Nanobody variants against an Rrf2 family transcriptional regulator

A leucine near the end of a helix stands out in this site on the target, an Rrf2 family transcriptional regulator: the starting nanobody both packs against it and hydrogen-bonds to its backbone. All complexes here are modelled, and all binding outcomes are computed rather than measured.

Target sequence: MSLVPTRGLLAILAVLDIALNATERPLSAKSLATRYNLAPRYLEPMLQMLVHVGILKGIRGPHGGYRLGRPPSSLTVAEILQAALADNNDPYPPLKRNPVVARVILPSLDLAERMMSDTLKSITIEALANRAAALKVAGE

Starting nanobody: QLQLVESGGGLVQAGGSLRLSCTASGSAGIMGWFRQGPGKEREFVAVITGGVGITIYVDSVKGRFTISRDNAKNTLYLQMNSLKSEDTAVYYCAARDLLTPEYDYWGKGTRVTVSS

In silico complex, binder last:
């Protein structure tokens, strides 16, 4: 079971897909959506947020699409998730100002959240790309 | 769908060099070379990704073999230098997609024989 929402997993997959498959030509939102069996409008806001924060670079024109905005060694899962989940239209009101949430619940979760954040900051797209490329090459 | 055709195999003396090619009928994201020596199981040799060009080699060929690809020609290469008798095998080109862990596309192989 994963604590990462599906939108977050999709963002990581899309960045990894671009890292492994974008050559001289960028990958379009349409090509990525087709690969994931999704409509392009489902991906485009997320991809545009990733461009806004510099994780991806958008290329205009008939051969346009997306490529990495920084080297895969400098791209972390933590920052991809932060960007992909930042524009979340959660239907629930923000609760951080509630005194029980602020003074009891959040402090009780603090160590777990710090450990998760530190771990996610240590996982790079380069590491994931190496692991993906290594599948079934060493008796796996 | 995707078809892979190897070429460049042959007989070569130990210490020599040989370059294998694999022409693909279309684009593939992750491509690699595997080999099967006499009486042995198929083993991984090298893999390269299309995008950032990540390469992985089995330890026994590091420093001697170089994998590369020309994406415009859909062609994968294996430059084999300092060949040893244990490199004698049928070499197979293979390809997979990121979304599946299996190498689903294989060539028929090209034979390399290294004589001492």
């Amino acid at each position: 079971m994963s604590l990462v929402p599906t939108r977050g997993l999709l963002a990581i997959l899309a960045v990894l897909d671009i890292a492994l498959n974008a050559t001289e030509r960028p990958l379009s939102a349409k090509s990525l959506a087709t690969r994931y069996n999704l409509a392009p409008r489902y991906l485009e806001p997320m991809l545009q947020m990733l461009v806004h924060v510099g994780i991806l670079k958008g290329i205009r024109g008939p051969h346009g699409g997306y490529r990495l905005g920084r080297p895969p060694s400098s791209l972390t899962v933590a920052e991809i998730l932060q960007a992909a989940l930042a524009d979340n239209n959660d239907p629930y009101p923000p609760l951080k100002r509630n005194p029980v949430v602020a003074r009891v619940i959040l402090p009780s979760l603090d160590l777990a959240e710090r450990m998760m954040s530190d771990t996610l900051k240590s996982i790079t797209i380069e590491a994931l790309a190496n692991r993906a490329a290594a599948l079934k090459v060493a008796g796996e | 769908q995707l078809q892979l055709v190897e070429s460049g195999g042959g007989l070569v003396q130990a210490g020599g060099s040989l370059r294998l090619s694999c022409t693909a009928s279309g684009s593939a994201g992750i491509m690699g070379w595997f080999r099967q020596g006499p009486g042995k199981e198929r083993e991984f040799v090298a893999v390269i990704t299309g995008g950032v060009g990540i390469t992985i080699y089995v330890d026994s060929v590091k420093g001697r073999f170089t994998i590369s690809r020309d994406n415009a020609k859909n062609t994968l290469y294996l430059q084999m230098n300092s060949l040893k008798s244990e490199d004698t095998a049928v070499y197979y080109c293979a390809a997979r997609d990121l979304l599946t862990p299996e190498y689903d596309y294989w060539g028929k192989g090209t034979r390399v024989t290294v004589s001492s």

That leucine is target L20. Numbering runs sequentially along each chain and follows no antibody scheme. Mutations are always in the binder, and each design is built on and compared with the best design so far.

1. Binder P101 only grazes target L135 and K136. Might the P101L design be expected to bind more poorly? Prediction: Yes, much poorer binding is expected. No reliable pose emerges. Since the proline touches so little, its ring may matter mainly for holding the binder's loop in shape.

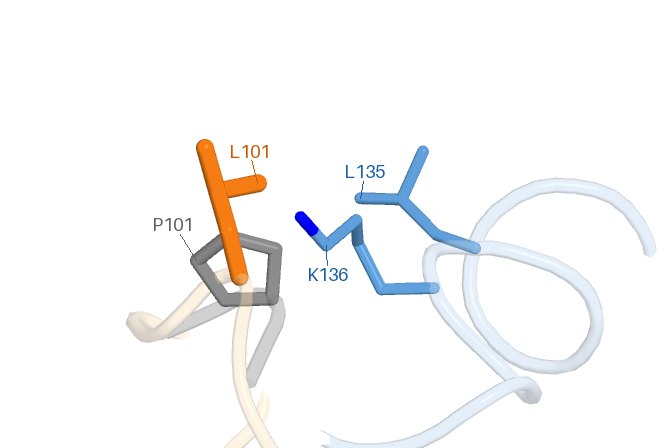
P101L beside target L135 and K136, with the old side chain gray, the new one orange and target residues blue. The close-ups each come from a single predicted structure, whose polar contacts are dashed; the description keeps to bonds found in a majority of the models.

2. Binder R96 hydrogen-bonds to the backbone of target A132 and rests on L135, while binder P101 brushes target L135 and K136. How does R96A/P101G affect the thermodynamic favourability of binding? Prediction: It goes down sharply. The binder cannot be placed with confidence. Lost arginine contacts or a floppier loop could be responsible.

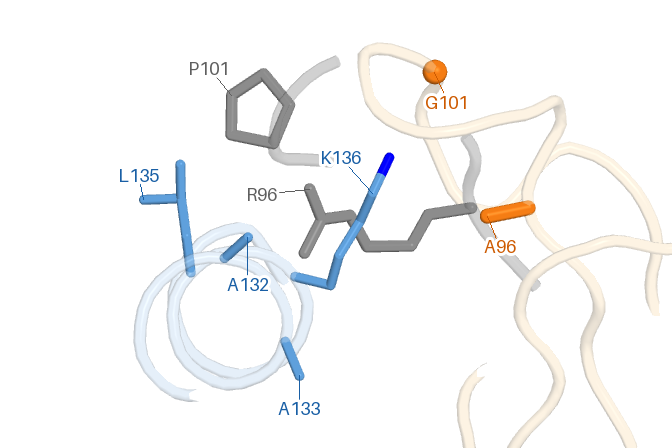
R96A/P101G with target A132, A133, L135 and K136.

3. R96W puts tryptophan in place of the arginine that meets target A132 and L135. Does this design bind less or more avidly than the best design so far? Prediction: Far less avidly. The model settles on no convincing complex, perhaps because a broad, rigid ring cannot fit where a flexible arginine does.

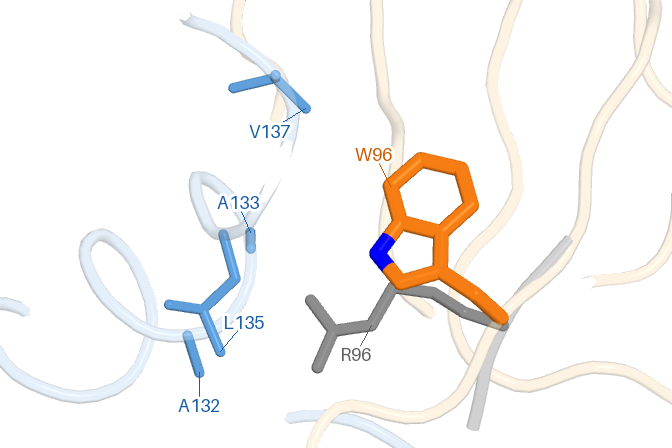
R96W overlaid on the earlier pose, with target A132, A133, L135 and V137.

4. Binder V47 skims target A133 and V137, and binder L98 lies against target L16, D17 and L20. Could V47I/L98E cost the binder some of its grip? Prediction: Yes, the grip loosens greatly. The new contacts are uncertain. A glutamate would plausibly sit badly among leucines and beside an aspartate, though V47I may contribute.

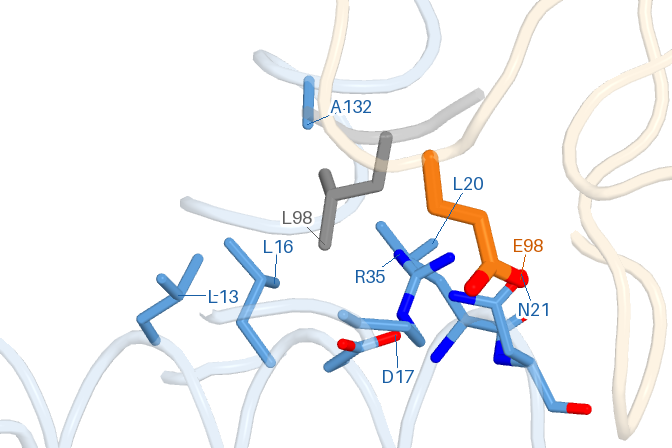
L98E overlaid on the earlier pose, near target L16, D17 and L20.

5. Binder G51 makes a backbone hydrogen bond with target L20, and binder R96 contacts target A132 and L135. True or false: the G51H/R96T design binds less tightly than the best design so far. Prediction: False; it binds more tightly, and both mutations are carried forward. The pose shifts. H51 bonds backbone to backbone with target A22, while T96 only brushes target N21 and K136. Binder I30 gains contact with target K136, and binder F34 and R42 reach target G139, as binder L98 leaves target L16, D17 and L20. The gain may come from this reseating, but this comparison cannot credit either mutation alone.

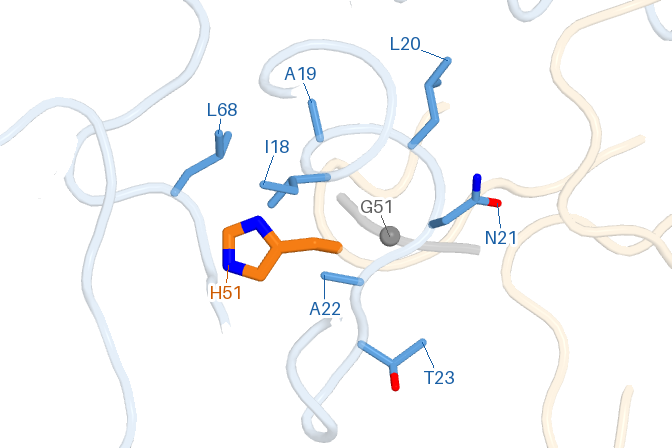
G51H with target A19, L20, N21, A22 and T23.

6. Binder P101 now rests against target E140, and their backbones are hydrogen-bonded. Might P101Y be expected to weaken binding? Prediction: Yes, binding should be far weaker. No dependable pose is found. Tyrosine adds bulk and removes proline's backbone restraint, either of which could disturb the pairing with the target's tail.

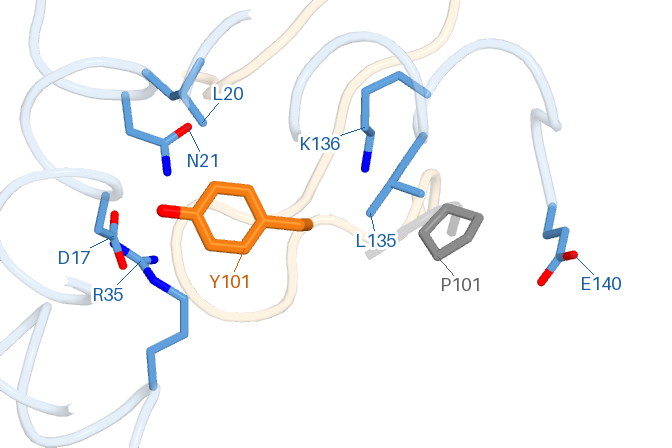
P101Y overlaid on the earlier pose, with target residues including L135, K136 and E140.

7. Binder V52 sits against target A19 and P72, and binder I54 against target A129 and N130. What does V52N/I54F do to the favourability of binding? Prediction: It falls steeply. The binder's placement becomes uncertain. These patches may prefer compact aliphatic groups to a polar amide or a large ring, although the two effects are not separated.

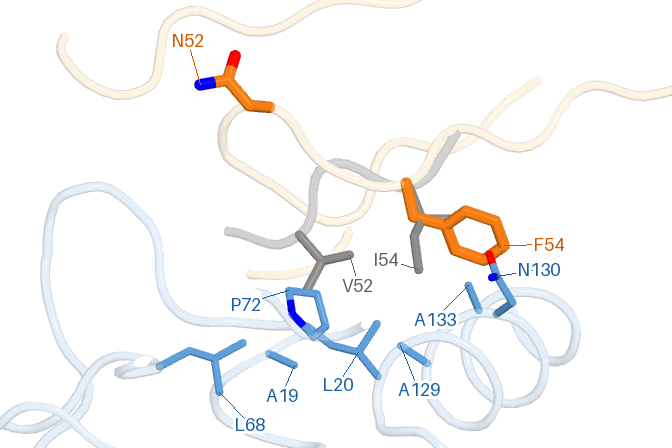
V52N/I54F overlaid on the earlier pose, with target A19, P72, A129 and N130.

8. V52A/P101L alters the valine lying on target A19 and P72 and the proline paired with target E140. Is binding less or more avid than in the best design so far? Prediction: Much less avid. There is no trustworthy complex to inspect. P101L is damaging alone in design 1 and could explain this too, leaving the effect of V52A unknown.

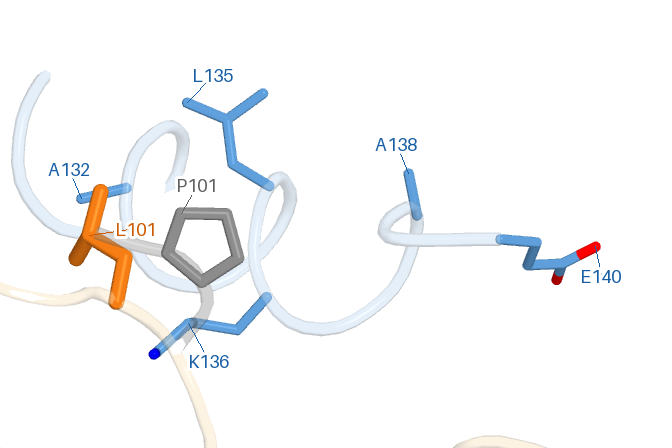
P101L with target A132, L135, K136, A138 and E140.

9. Binder Y103 lies against target K136 and G139 and hydrogen-bonds to the backbones of K136 and E140. Could Y103E loosen the binder's hold? Prediction: Yes, considerably. The model yields no clear pose. Glutamate might seem a good partner for lysine, but it probably cannot replace the ring's packing, and target E140 may repel it.

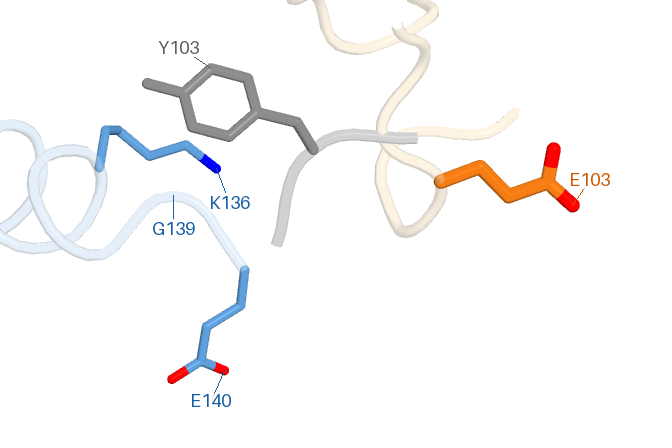
Y103E overlaid on the earlier pose, with target K136, G139 and E140.

10. Binder T100 hydrogen-bonds through its backbone to target K136. True or false: the T100I design binds less tightly than the best design so far. Prediction: True, it binds far less tightly. No pose is reliable, and the contacts do not explain the loss, since isoleucine offers the same backbone groups.

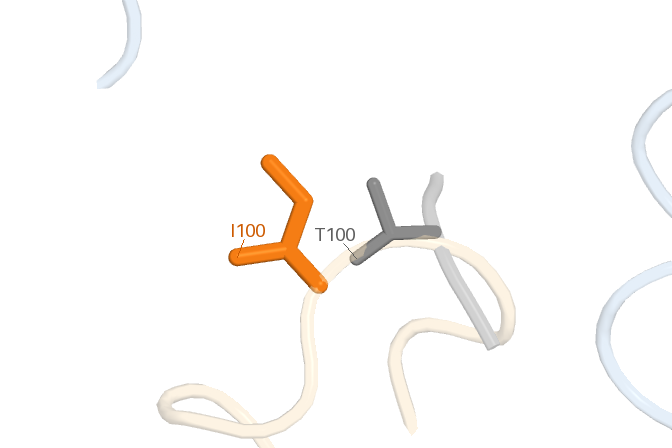
T100I overlaid on the earlier pose, with no target residue close enough to draw.

11. Binder G50 pairs its backbone with that of target L20, and binder V52 touches target A19 and P72. Might the G50W/V52L design bind more poorly? Prediction: Yes, a large loss is expected. The arrangement of the complex is unresolved. Both mutations add bulk, which may prevent the backbones from approaching closely enough to bond.

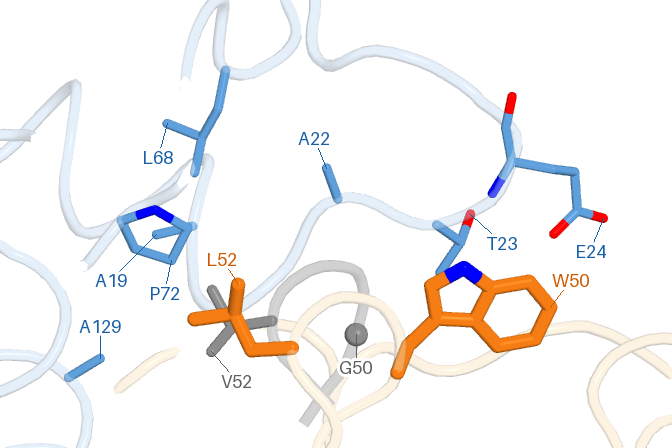
G50W/V52L with target A19, A22, T23, E24 and P72.

12. Binder H51 shares a backbone hydrogen bond with target A22. How is the thermodynamic favourability of binding affected by H51G? Prediction: It goes up, and the mutation is kept. The restored glycine bonds to the backbones of target L20 and A22, and binder I54 gains contact with target A133. Glycine's flexibility probably eases this pairing. The design now differs from the start only by R96T, so that mutation is favourable without G51H.

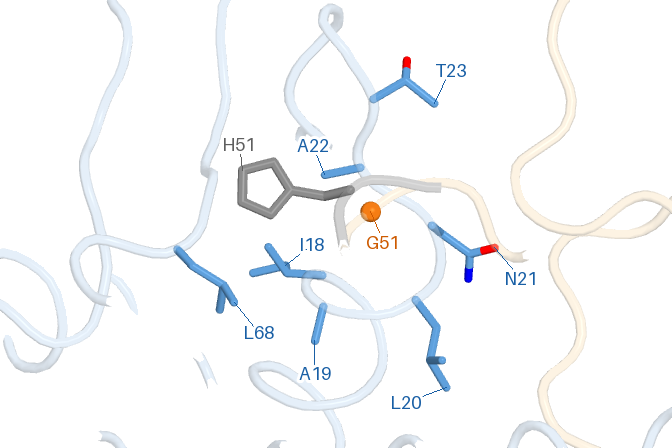
H51G with target A19, L20, N21, A22 and T23.

13. Binder G29 is in slight contact with target L20 and N21, and binder P101 pairs with target E140. Does the G29Q/P101L design bind less or more avidly than the best design so far? Prediction: Far less avidly. Its contacts cannot be assigned with confidence. Glutamine might crowd the target, but losing the proline could be enough.

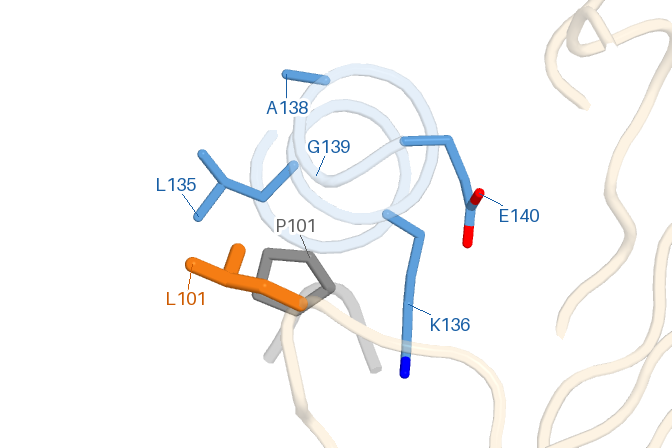
P101L with target L135, K136, A138, G139 and E140.

14. Binder D97 forms a salt bridge with target R35 and touches target N21, to which its backbone also hydrogen-bonds. Could D97Y cost the binder some of its grip? Prediction: No, the grip tightens, and the mutation is kept. Y97 retains the contacts with target N21 and lies against target L27 and R35. The broader packing seems to outweigh losing the salt bridge and the packing of binder N71 against target E24.

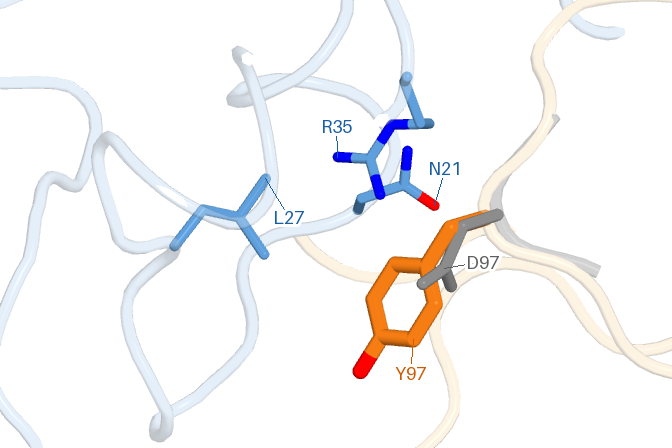
D97Y with target N21, L27 and R35.

15. Binder P101 still rests on target E140 and bonds to its backbone. True or false: with Y97 in place, the P101L design binds less tightly than the best design so far. Prediction: True, much less tightly. L101 keeps the backbone bond but leans on target L135 instead of E140. That hydrophobic contact apparently cannot make up for proline's fit and rigidity.

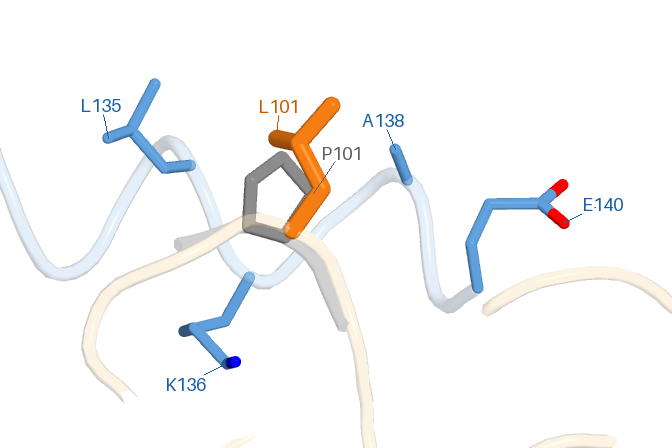
P101L with target L135, K136, A138 and E140.

The best overall is design 14, which carries R96T/D97Y and is predicted to bind far better than the start, with a confidently modelled interface.

Final nanobody: QLQLVESGGGLVQAGGSLRLSCTASGSAGIMGWFRQGPGKEREFVAVITGGVGITIYVDSVKGRFTISRDNAKNTLYLQMNSLKSEDTAVYYCAATYLLTPEYDYWGKGTRVTVSS

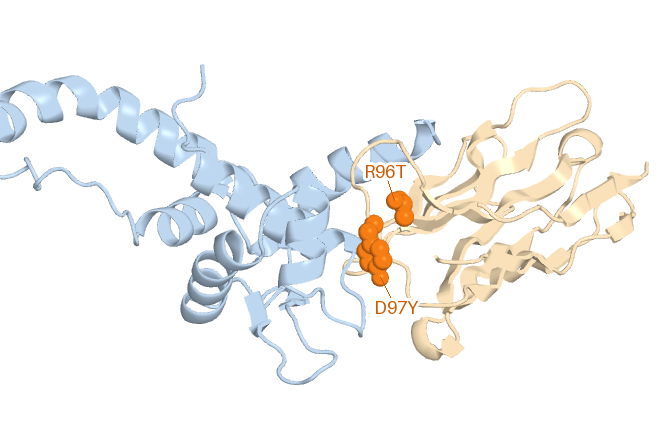
The whole final complex, with the target pale blue, the binder pale orange and the R96T/D97Y side chains as orange spheres.

The predictions favour a binder that holds both the target's A19 to A22 stretch and its final helix and tail. Binder G50, G51 and V52 pair with the backbone of that stretch, with glycine preferred to histidine at 51. Aliphatic side chains supply the packing: binder V52 on target A19 and P72, binder L99 on target L16, D17 and L20, and binder I54 and I56 along the target helix around A133.

In the binder's long loop, the predictions favour threonine over arginine or tryptophan at 96, and tyrosine over aspartate at 97, against target N21, L27 and R35. Binder T100, P101 and Y103 are best retained to hold target K136 and E140. The modelled outcomes argue against replacing the proline, and against isoleucine at 100 or glutamate at 103. Extra bulk at binder 50, 52 or 54, a polar group at 52 and an acid at 98 also look unfavourable, though that evidence comes only from paired mutations.